The target is an MmcB-related DNA repair protein from Acuticoccus. Its binding site is a patch of largely hydrophobic strands, bordered by helices and loops that carry acidic residues.

Target sequence: MPLLSVFDVAPMVDGRQSPSAIKVRRGAARLLRDLGFAVVPELTLADGRRADLVGIGVDGEVVIVEIKSSLADYRADDKWPSYKRACDRFFFASLPEVGDIFPADEGLIMTDGFDAALVREAVPQRLTATVRRAIHLRVAQTAARRLHELEDPQPQITVAV

Starting design, a 63-residue minibinder: MDALERVAREYGVSFEELAAPFPSPEEFRRVVREIMEAEDNPEPMFLRLMIAAGKEARRRARR

This is the structural model for those sequences.
């Protein structure tokens, strides 16, 4: 019996996520996993912002991928530079029909929701050991809690009704 | 085709590099034709071809 992917049962799909954003997240996460990263979606960082995808490499490298499914989505976001302080490498992920509207010195992933390509490598920047350890702990606690909820879902207490 | 090759060059990628992961030149040409039928703009065409080439490269790597 295959385990459900955490991306298939992500904590929620709310009205803020478009079908296009869901496709980009799926394709980008698949590519990261194919590249050897363990991936956690929607990680809450210390400043309360949620990173779209966080990848942890076998050597502990921290990657953040920010999903932009349209030009308007990109233009509306003036906060993405802050994510670079929380990762060793930073990527945008988008759809081919959006085009490469992103800064030329940032990493870029393109996907159709099924497959993906690494179009531009990120320029690495090294986190301090203290910051990396804090991110690793957040990932570990978030992933462990979500895994527990998948394997042992809270029973419906109203079963007595 | 010339516009698609120009975009590829801007990304530093040759058609030879794009074609290398595919099982045959015929398969590569089929995929290029399908992309060109579905997309009018050269940059999205190139990006879709990058995705297709990446898929082929990963398929070959999996043994």
């Amino acid at each position: 019996m295959p385990l459900l992917s955490v991306f298939d049962v992500a904590p929620m799909v709310d009205g803020r996520q478009s079908p296009s954003a869901i496709k980009v997240r799926r394709g980008a996460a698949r590519l990261l996993r194919d590249l050897g990263f363990a991936v956690v979606p929607e990680l809450t960082l210390a400043d309360g912002r949620r990173a779209d995808l966080v990848g942890i490499g076998v050597d502990g490298e921290v990657v953040i991928v920010e999903i932009k499914s349209s030009l308007a989505d990109y233009r509306a976001d003036d906060k993405w530079p802050s994510y670079k302080r929380a990762c060793d490498r930073f990527f945008f992920a988008s759809l081919p029909e959006v085009g490469d509207i992103f800064p030329a010195d940032e990493g870029l992933i393109m996907t159709d929701g099924f497959d993906a390509a690494l179009v531009r490598e990120a320029v690495p920047q090294r986190l301090t050991a203290t910051v990396r350890r804090a991110i690793h702990l957040r990932v570990a606690q978030t992933a462990a809690r979500r895994l527990h909820e998948l394997e042992d879902p809270q029973p419906q207490i109203t079963v007595a009704v | 085709m010339d516009a698609l090759e120009r975009v590829a060059r801007e990304y530093g990628v040759s058609f030879e590099e794009l074609a290398a992961p595919f099982p045959s030149p015929e398969e590569f040409r089929r995929v290029v034709r399908e992309i060109m039928e579905a997309e009018d703009n050269p940059e999205p065409m190139f990006l879709r071809l990058m995705i297709a080439a990446g898929k082929e490269a990963r398929r070959r790597a999996r043994r």

The binder engages mainly through helix 4. Its L47, M50 and I51 cover a surface that includes target P96, M110 and V119, while its R48, K55 and R58 form salt bridges with target E97, D115 and D34, respectively. All structures and effects on binding here are computed, not measured. Each variant is made from the current lead, initially the starting design, and mutations always refer to the binder.

## Variant 1

Q: What does P44->W/R58->I do on helix 4?

A: It gives a far poorer predicted binder. W44 gains a hydrogen bond to target E97, but position 58 loses its salt bridge to target D34 and its hydrogen bond to the target's A116 backbone. The pose shifts, and neither mutation can be blamed alone.

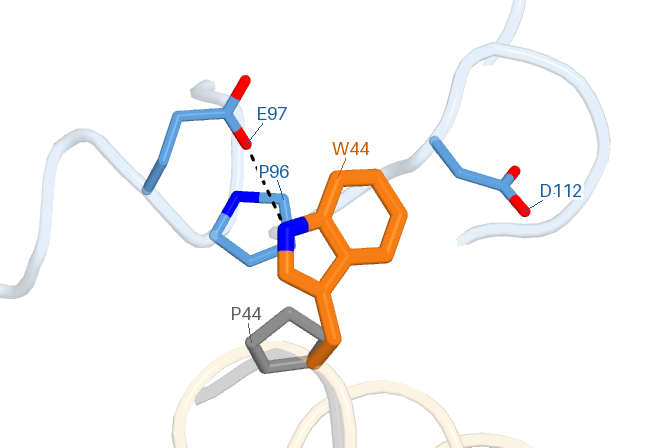
P44->W near target P96, E97 and D112, with the old binder overlaid on the new pose (old side chain gray, new orange, target residues blue). Throughout, dashed lines are the polar contacts of just the one model drawn; the text follows the consensus of the predictions, so the two can differ.

## Variant 2

Q: Does the loop mutation V13->H matter?

A: It is predicted to strengthen binding, and this becomes the current lead. Neither residue steadily touches the target. Binder E43 settles against target D100 while binder P44 loosens from target P96 and E97, which does not clearly explain the gain.

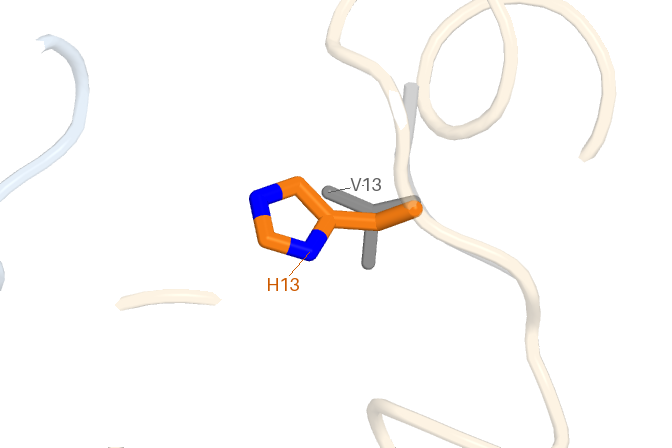
V13->H, with no target residue near enough to draw.

## Variant 3

Q: How does M50->V on helix 4 fare?

A: It ranks worse. Methionine rests against target V119, whereas valine only grazes target A117, L118 and V119. The shorter side chain probably lacks the reach for this strand.

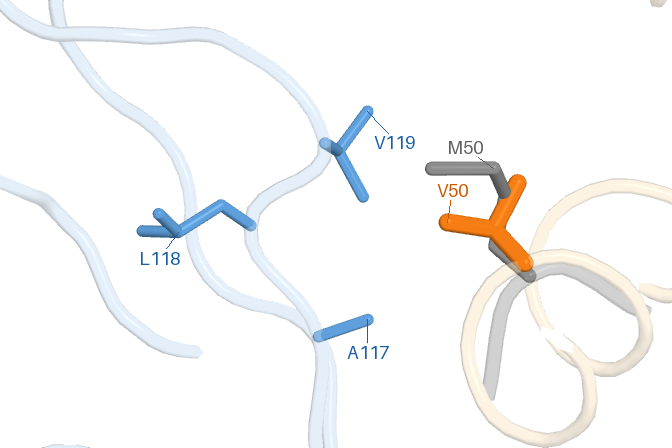
M50->V beside target A117, L118 and V119.

## Variant 4

Q: What follows from Y11->M/L47->Y/R48->Y, spanning helices 1 and 4?

A: Predicted binding weakens sharply. Position 11 loses its hydrogen bond to target D100 and its contact with target V119. Y47 keeps leucine's partners, while Y48 trades the salt bridge with target E97 for a hydrogen bond. Poorer pairing with the acidic border may contribute.

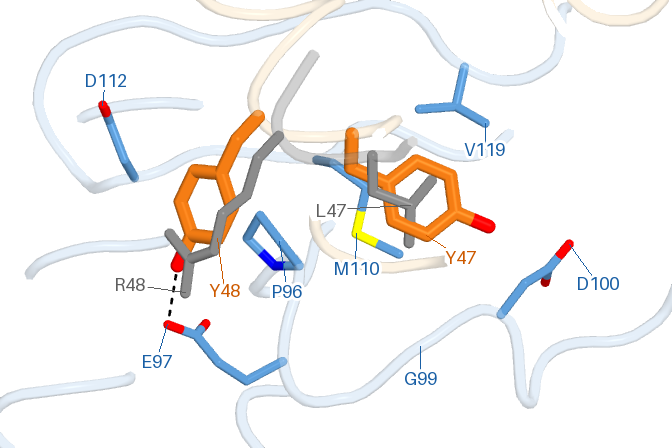
L47->Y/R48->Y among target residues including P96, E97, M110 and D112.

## Variant 5

Q: How does S24->T/M50->R/E56->R compare with the current lead?

A: It ranks far worse. Loop position 24 and helix position 56 have no steady target contact before or after. R50 replaces methionine's packing against target V119 with a hydrogen bond to its backbone. A charge may suit this hydrophobic spot poorly, though that effect is not isolated.

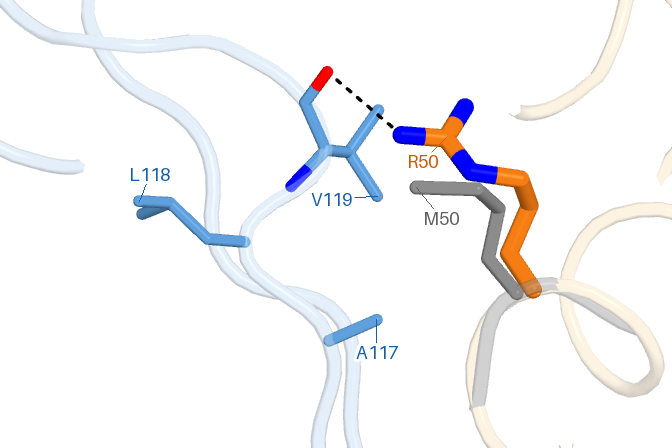
M50->R alongside target A117, L118 and V119.

## Variant 6

Q: What is the effect of R48->W on helix 4?

A: The variant is a much poorer predicted binder. Arginine lies against target P96 and pairs with target E97; with tryptophan, the binder cannot be placed reliably. Lost charge and added bulk are both plausible causes.

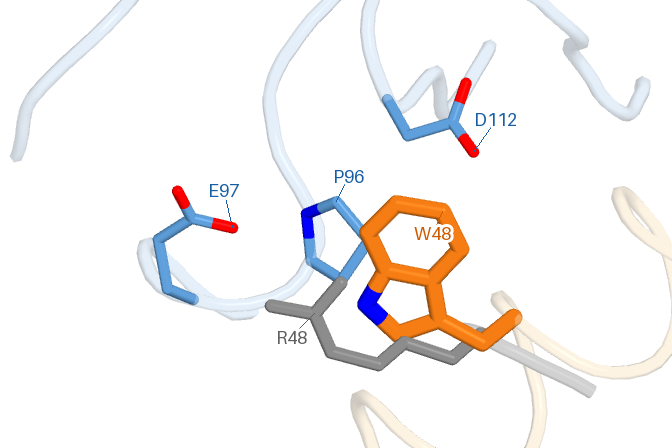
R48->W overlaid on the earlier design's pose, near target P96, E97 and D112.

## Variant 7

Q: What follows from V7->A/P44->Y, in helices 1 and 4?

A: The pair ranks better, and both mutations join H13 in the current lead. Position 7 stays off the interface. Where proline only brushes target P96, Y44 lies against target P96 and E97 and hydrogen bonds to the latter, a plausible but unisolated source of the gain. The pose also shifts: binder Y11 leaves target V119 for L108 and M110, and its hydrogen bond moves to the backbone of target D100.

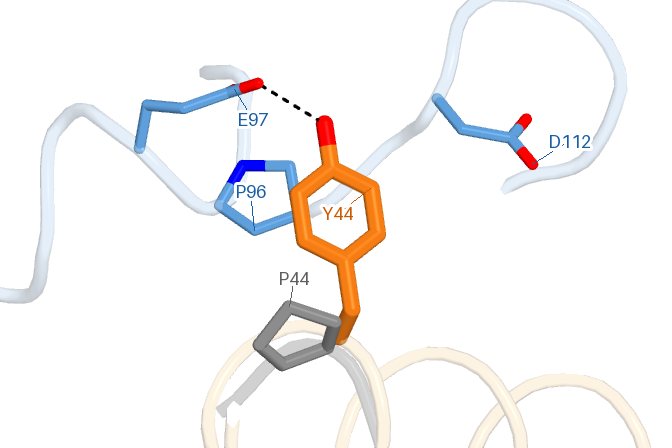
P44->Y near target P96, E97 and D112, with the old binder overlaid on the new pose.

## Variant 8

Q: What does R58->I do by itself?

A: It is predicted to weaken binding greatly. Both side chains touch target D34, but isoleucine offers no positive charge to complement that acid, a likely reason. The pose shifts too, drawing binder Y11 away from target L108 and M110.

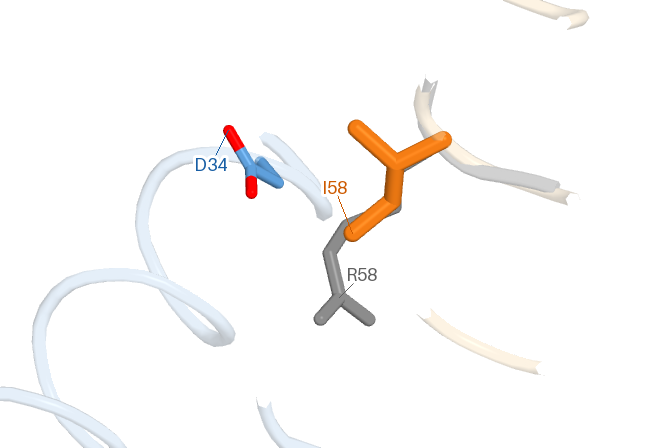
R58->I beside target D34, with the old binder superimposed on the new pose.

## Variant 9

Q: How does L47->P within helix 4 fare?

A: It ranks far worse. Proline retains leucine's contacts with target P96 and M110 but loses target T111 and D112, and the pose moves. Lacking a backbone amide hydrogen, proline may also disturb the helix that carries most of the interface.

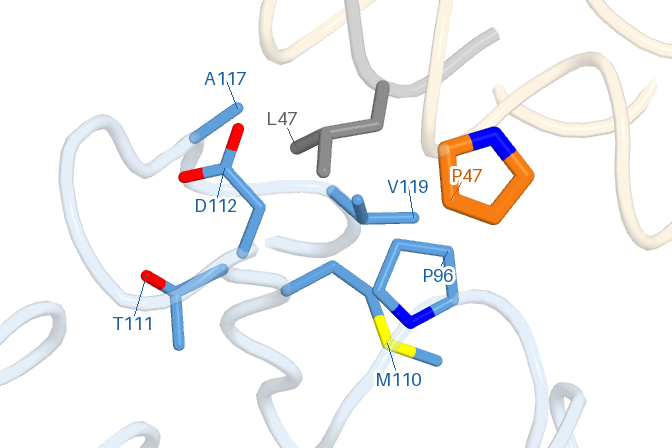
L47->P with target residues including P96, M110, T111 and D112.

## Variant 10

Q: What comes of E43->V/Y44->L/F46->Y, all on helix 4?

A: The result is a poorer predicted binder. V43 still meets target P96, but L44 loses the contact and hydrogen bond with target E97. F46 sits against target M110 and V119, whereas the more polar Y46 merely skims V119. Either loss could matter.

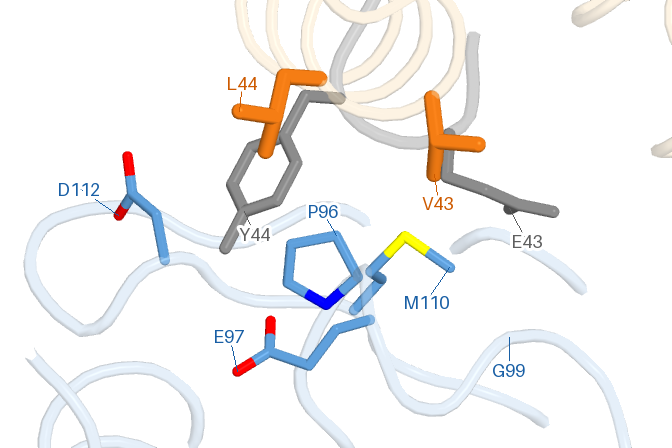
E43->V/Y44->L near target P96, E97, G99, M110 and D112.

## Variant 11

Q: Where does Y44->E/R58->Q rank against the current lead?

A: It ranks worse. E44 gives up the hydrogen bond to target E97 and puts a negative charge beside it. Q58 still touches target D34 but is neutral. The pose shifts, and both mutations plausibly match the acidic border less well.

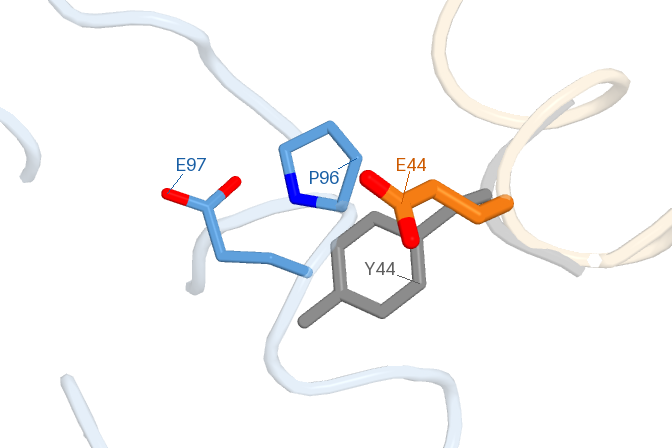
Y44->E near target P96 and E97, with the old binder overlaid on the new pose.

## Variant 12

Q: What is the effect of E43->G/Y44->A/M50->I?

A: Binding is predicted to weaken. The small G43 and A44 let go of target P96, and the hydrogen bond to target E97 disappears. In the shifted pose, I50 keeps target V119 and adds target A117, so the losses at 43 and 44 seem the likelier cause.

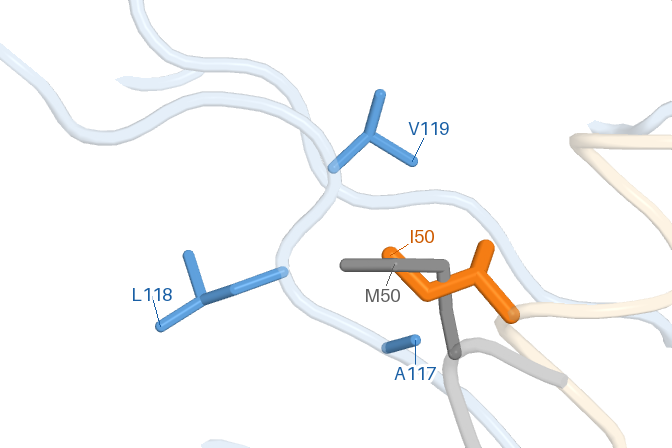
M50->I beside target A117, L118 and V119.

## Variant 13

Q: What comes of E10->Q/E43->V/L47->V?

A: This is a better predicted binder, and all three mutations enter the current lead. Position 10, on helix 1, makes no steady target contact. V43 keeps target P96, while V47 holds target M110 and T111 but releases P96 and D112. Binder Y44 and R48 now reach target D112, and binder Y11 adds target V119. Shedding negative charge may help against an acidic site, as may the smaller residue at 47, but the contributions cannot be separated.

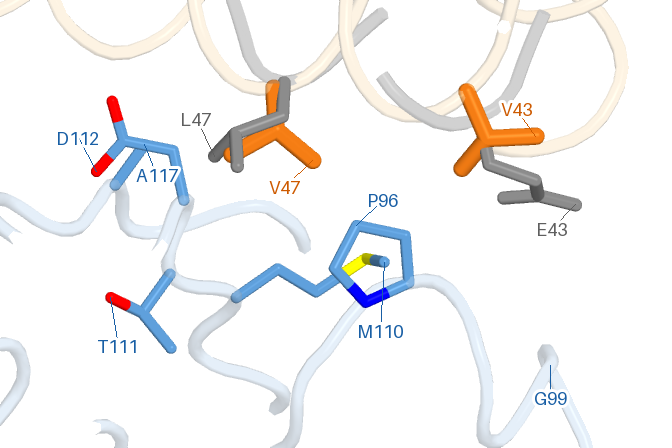
E43->V/L47->V with target residues including P96, M110, T111 and D112.

## Variant 14

Q: How does R48->S fare?

A: It ranks worse. In the current lead, arginine forms a salt bridge with target D112. Short, neutral serine makes no lasting contact, and binder Y44 also loses target D112. This suggests that position 48 needs reach and positive charge.

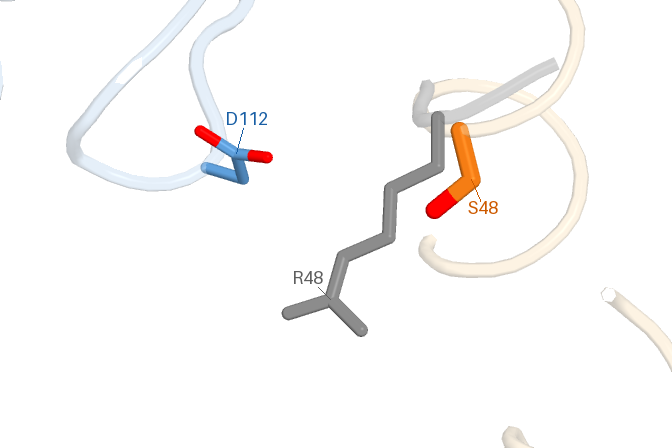
R48->S beside target D112.

## Variant 15

Q: What does Y11->K/H13->Y/I51->N do?

A: It gives a far poorer predicted binder. No reliable pose emerges, so only the old contacts offer clues. Y11 lies against target D100, L108, M110 and V119; H13 by now hydrogen bonds to the target's V119 backbone; and I51 nestles among target D112, D115, A116 and A117. Polar replacements at 11 and 51 may undo that packing, and the bond from 13 may go too.

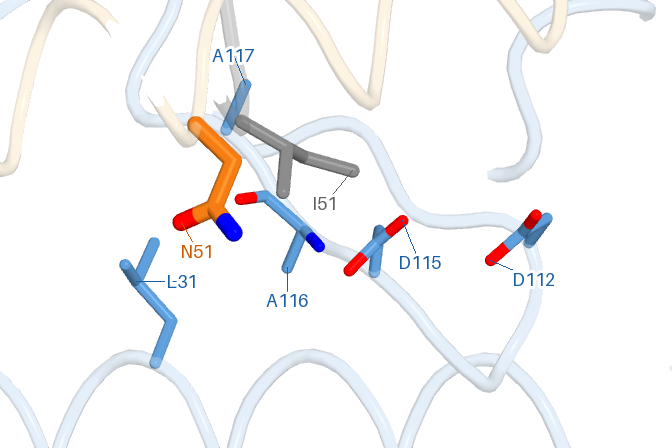
I51->N with target L31, D112, D115, A116 and A117.

## Variant 16

Q: What is the effect of F46->E on helix 4?

A: Predicted binding falls steeply. Phenylalanine leans on target V119, while glutamate finds no steady partner. An acid is probably a poor substitute for a ring beside this hydrophobic strand.

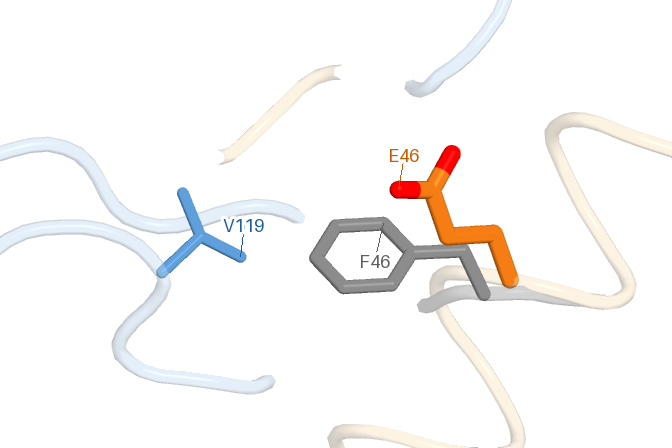
F46->E beside target V119.

## Variant 17

Q: How does Y11->F/S24->T/R58->I compare with the current lead?

A: It ranks far worse. F11 keeps most of tyrosine's contacts but loses target L108, and T24 stays off the interface. I58 touches target D34 and L35 without arginine's charge. Variant 8 makes R58->I the main suspect, although the others may contribute.

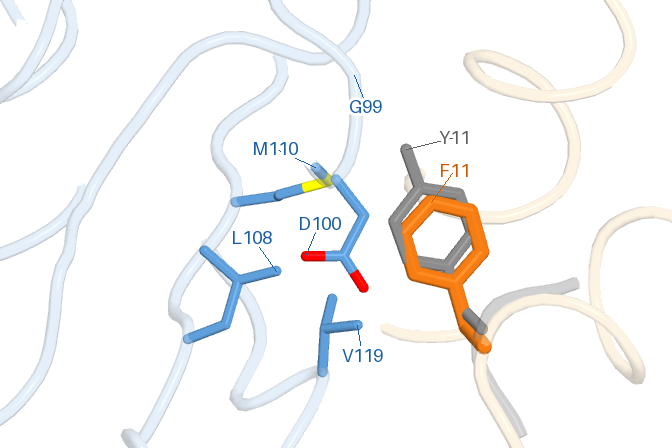
Y11->F among target G99, D100, L108, M110 and V119.

## Variant 18

Q: What follows from V43->I/Y44->R/R48->Y?

A: The combination is predicted to weaken binding markedly. I43 loses target P96, R44 hydrogen bonds to the backbone of target E97 but leaves target D112, and Y48 exchanges the salt bridge with target D112 for contact with target P96. As the pose shifts, binder Y11 loses target L108 and M110, and binder H13 loses its hydrogen bond. The new arginine apparently cannot make up for these losses.

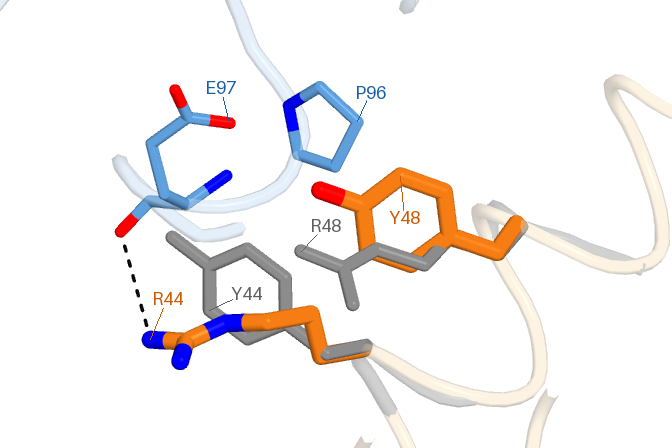
Y44->R/R48->Y near target P96 and E97, with the old binder overlaid on the new pose.

## What this target wants

The best design overall is variant 13, carrying V7->A/E10->Q/V13->H/E43->V/P44->Y/L47->V. It ranks far better than the start, and its interface is predicted with confidence.

Final sequence: MDALERAARQYGHSFEELAAPFPSPEEFRRVVREIMEAEDNPVYMFVRLMIAAGKEARRRARR

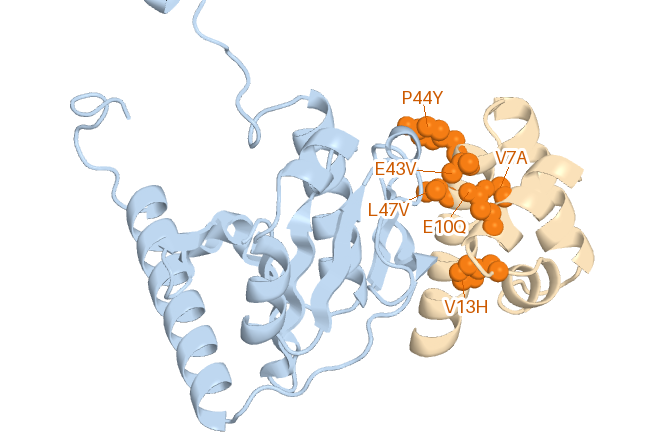
The whole final complex, with the target pale blue, the binder pale orange and side chains that differ from the start as orange spheres.

The predictions favor a hydrophobic center on binder helix 4: phenylalanine at 46 and a long nonpolar side chain at 50 against target V119, an aliphatic residue at 47 over target M110 and T111, and isoleucine at 51 by target A116 and A117. Binder V43 extends this surface to target P96, though it appears in both better and worse combinations.

Around that center, they favor partners for the target's acids: tyrosine at 44 for target E97, and arginines at 48 and 58 for target D112 and D34. Binder K55 pairs with target D115 but is never varied. Outside helix 4, they favor tyrosine at 11 against target L108 and M110, and histidine at 13, which ends up bonded to the target's V119 backbone.

The predictions argue against replacing either arginine with a neutral residue, shortening 50 to valine, or placing proline at 47 or an acid at 46. With less certainty, since the evidence comes from combined mutations, they also disfavor a charge at 11, 44 or 50 and a polar residue at 51.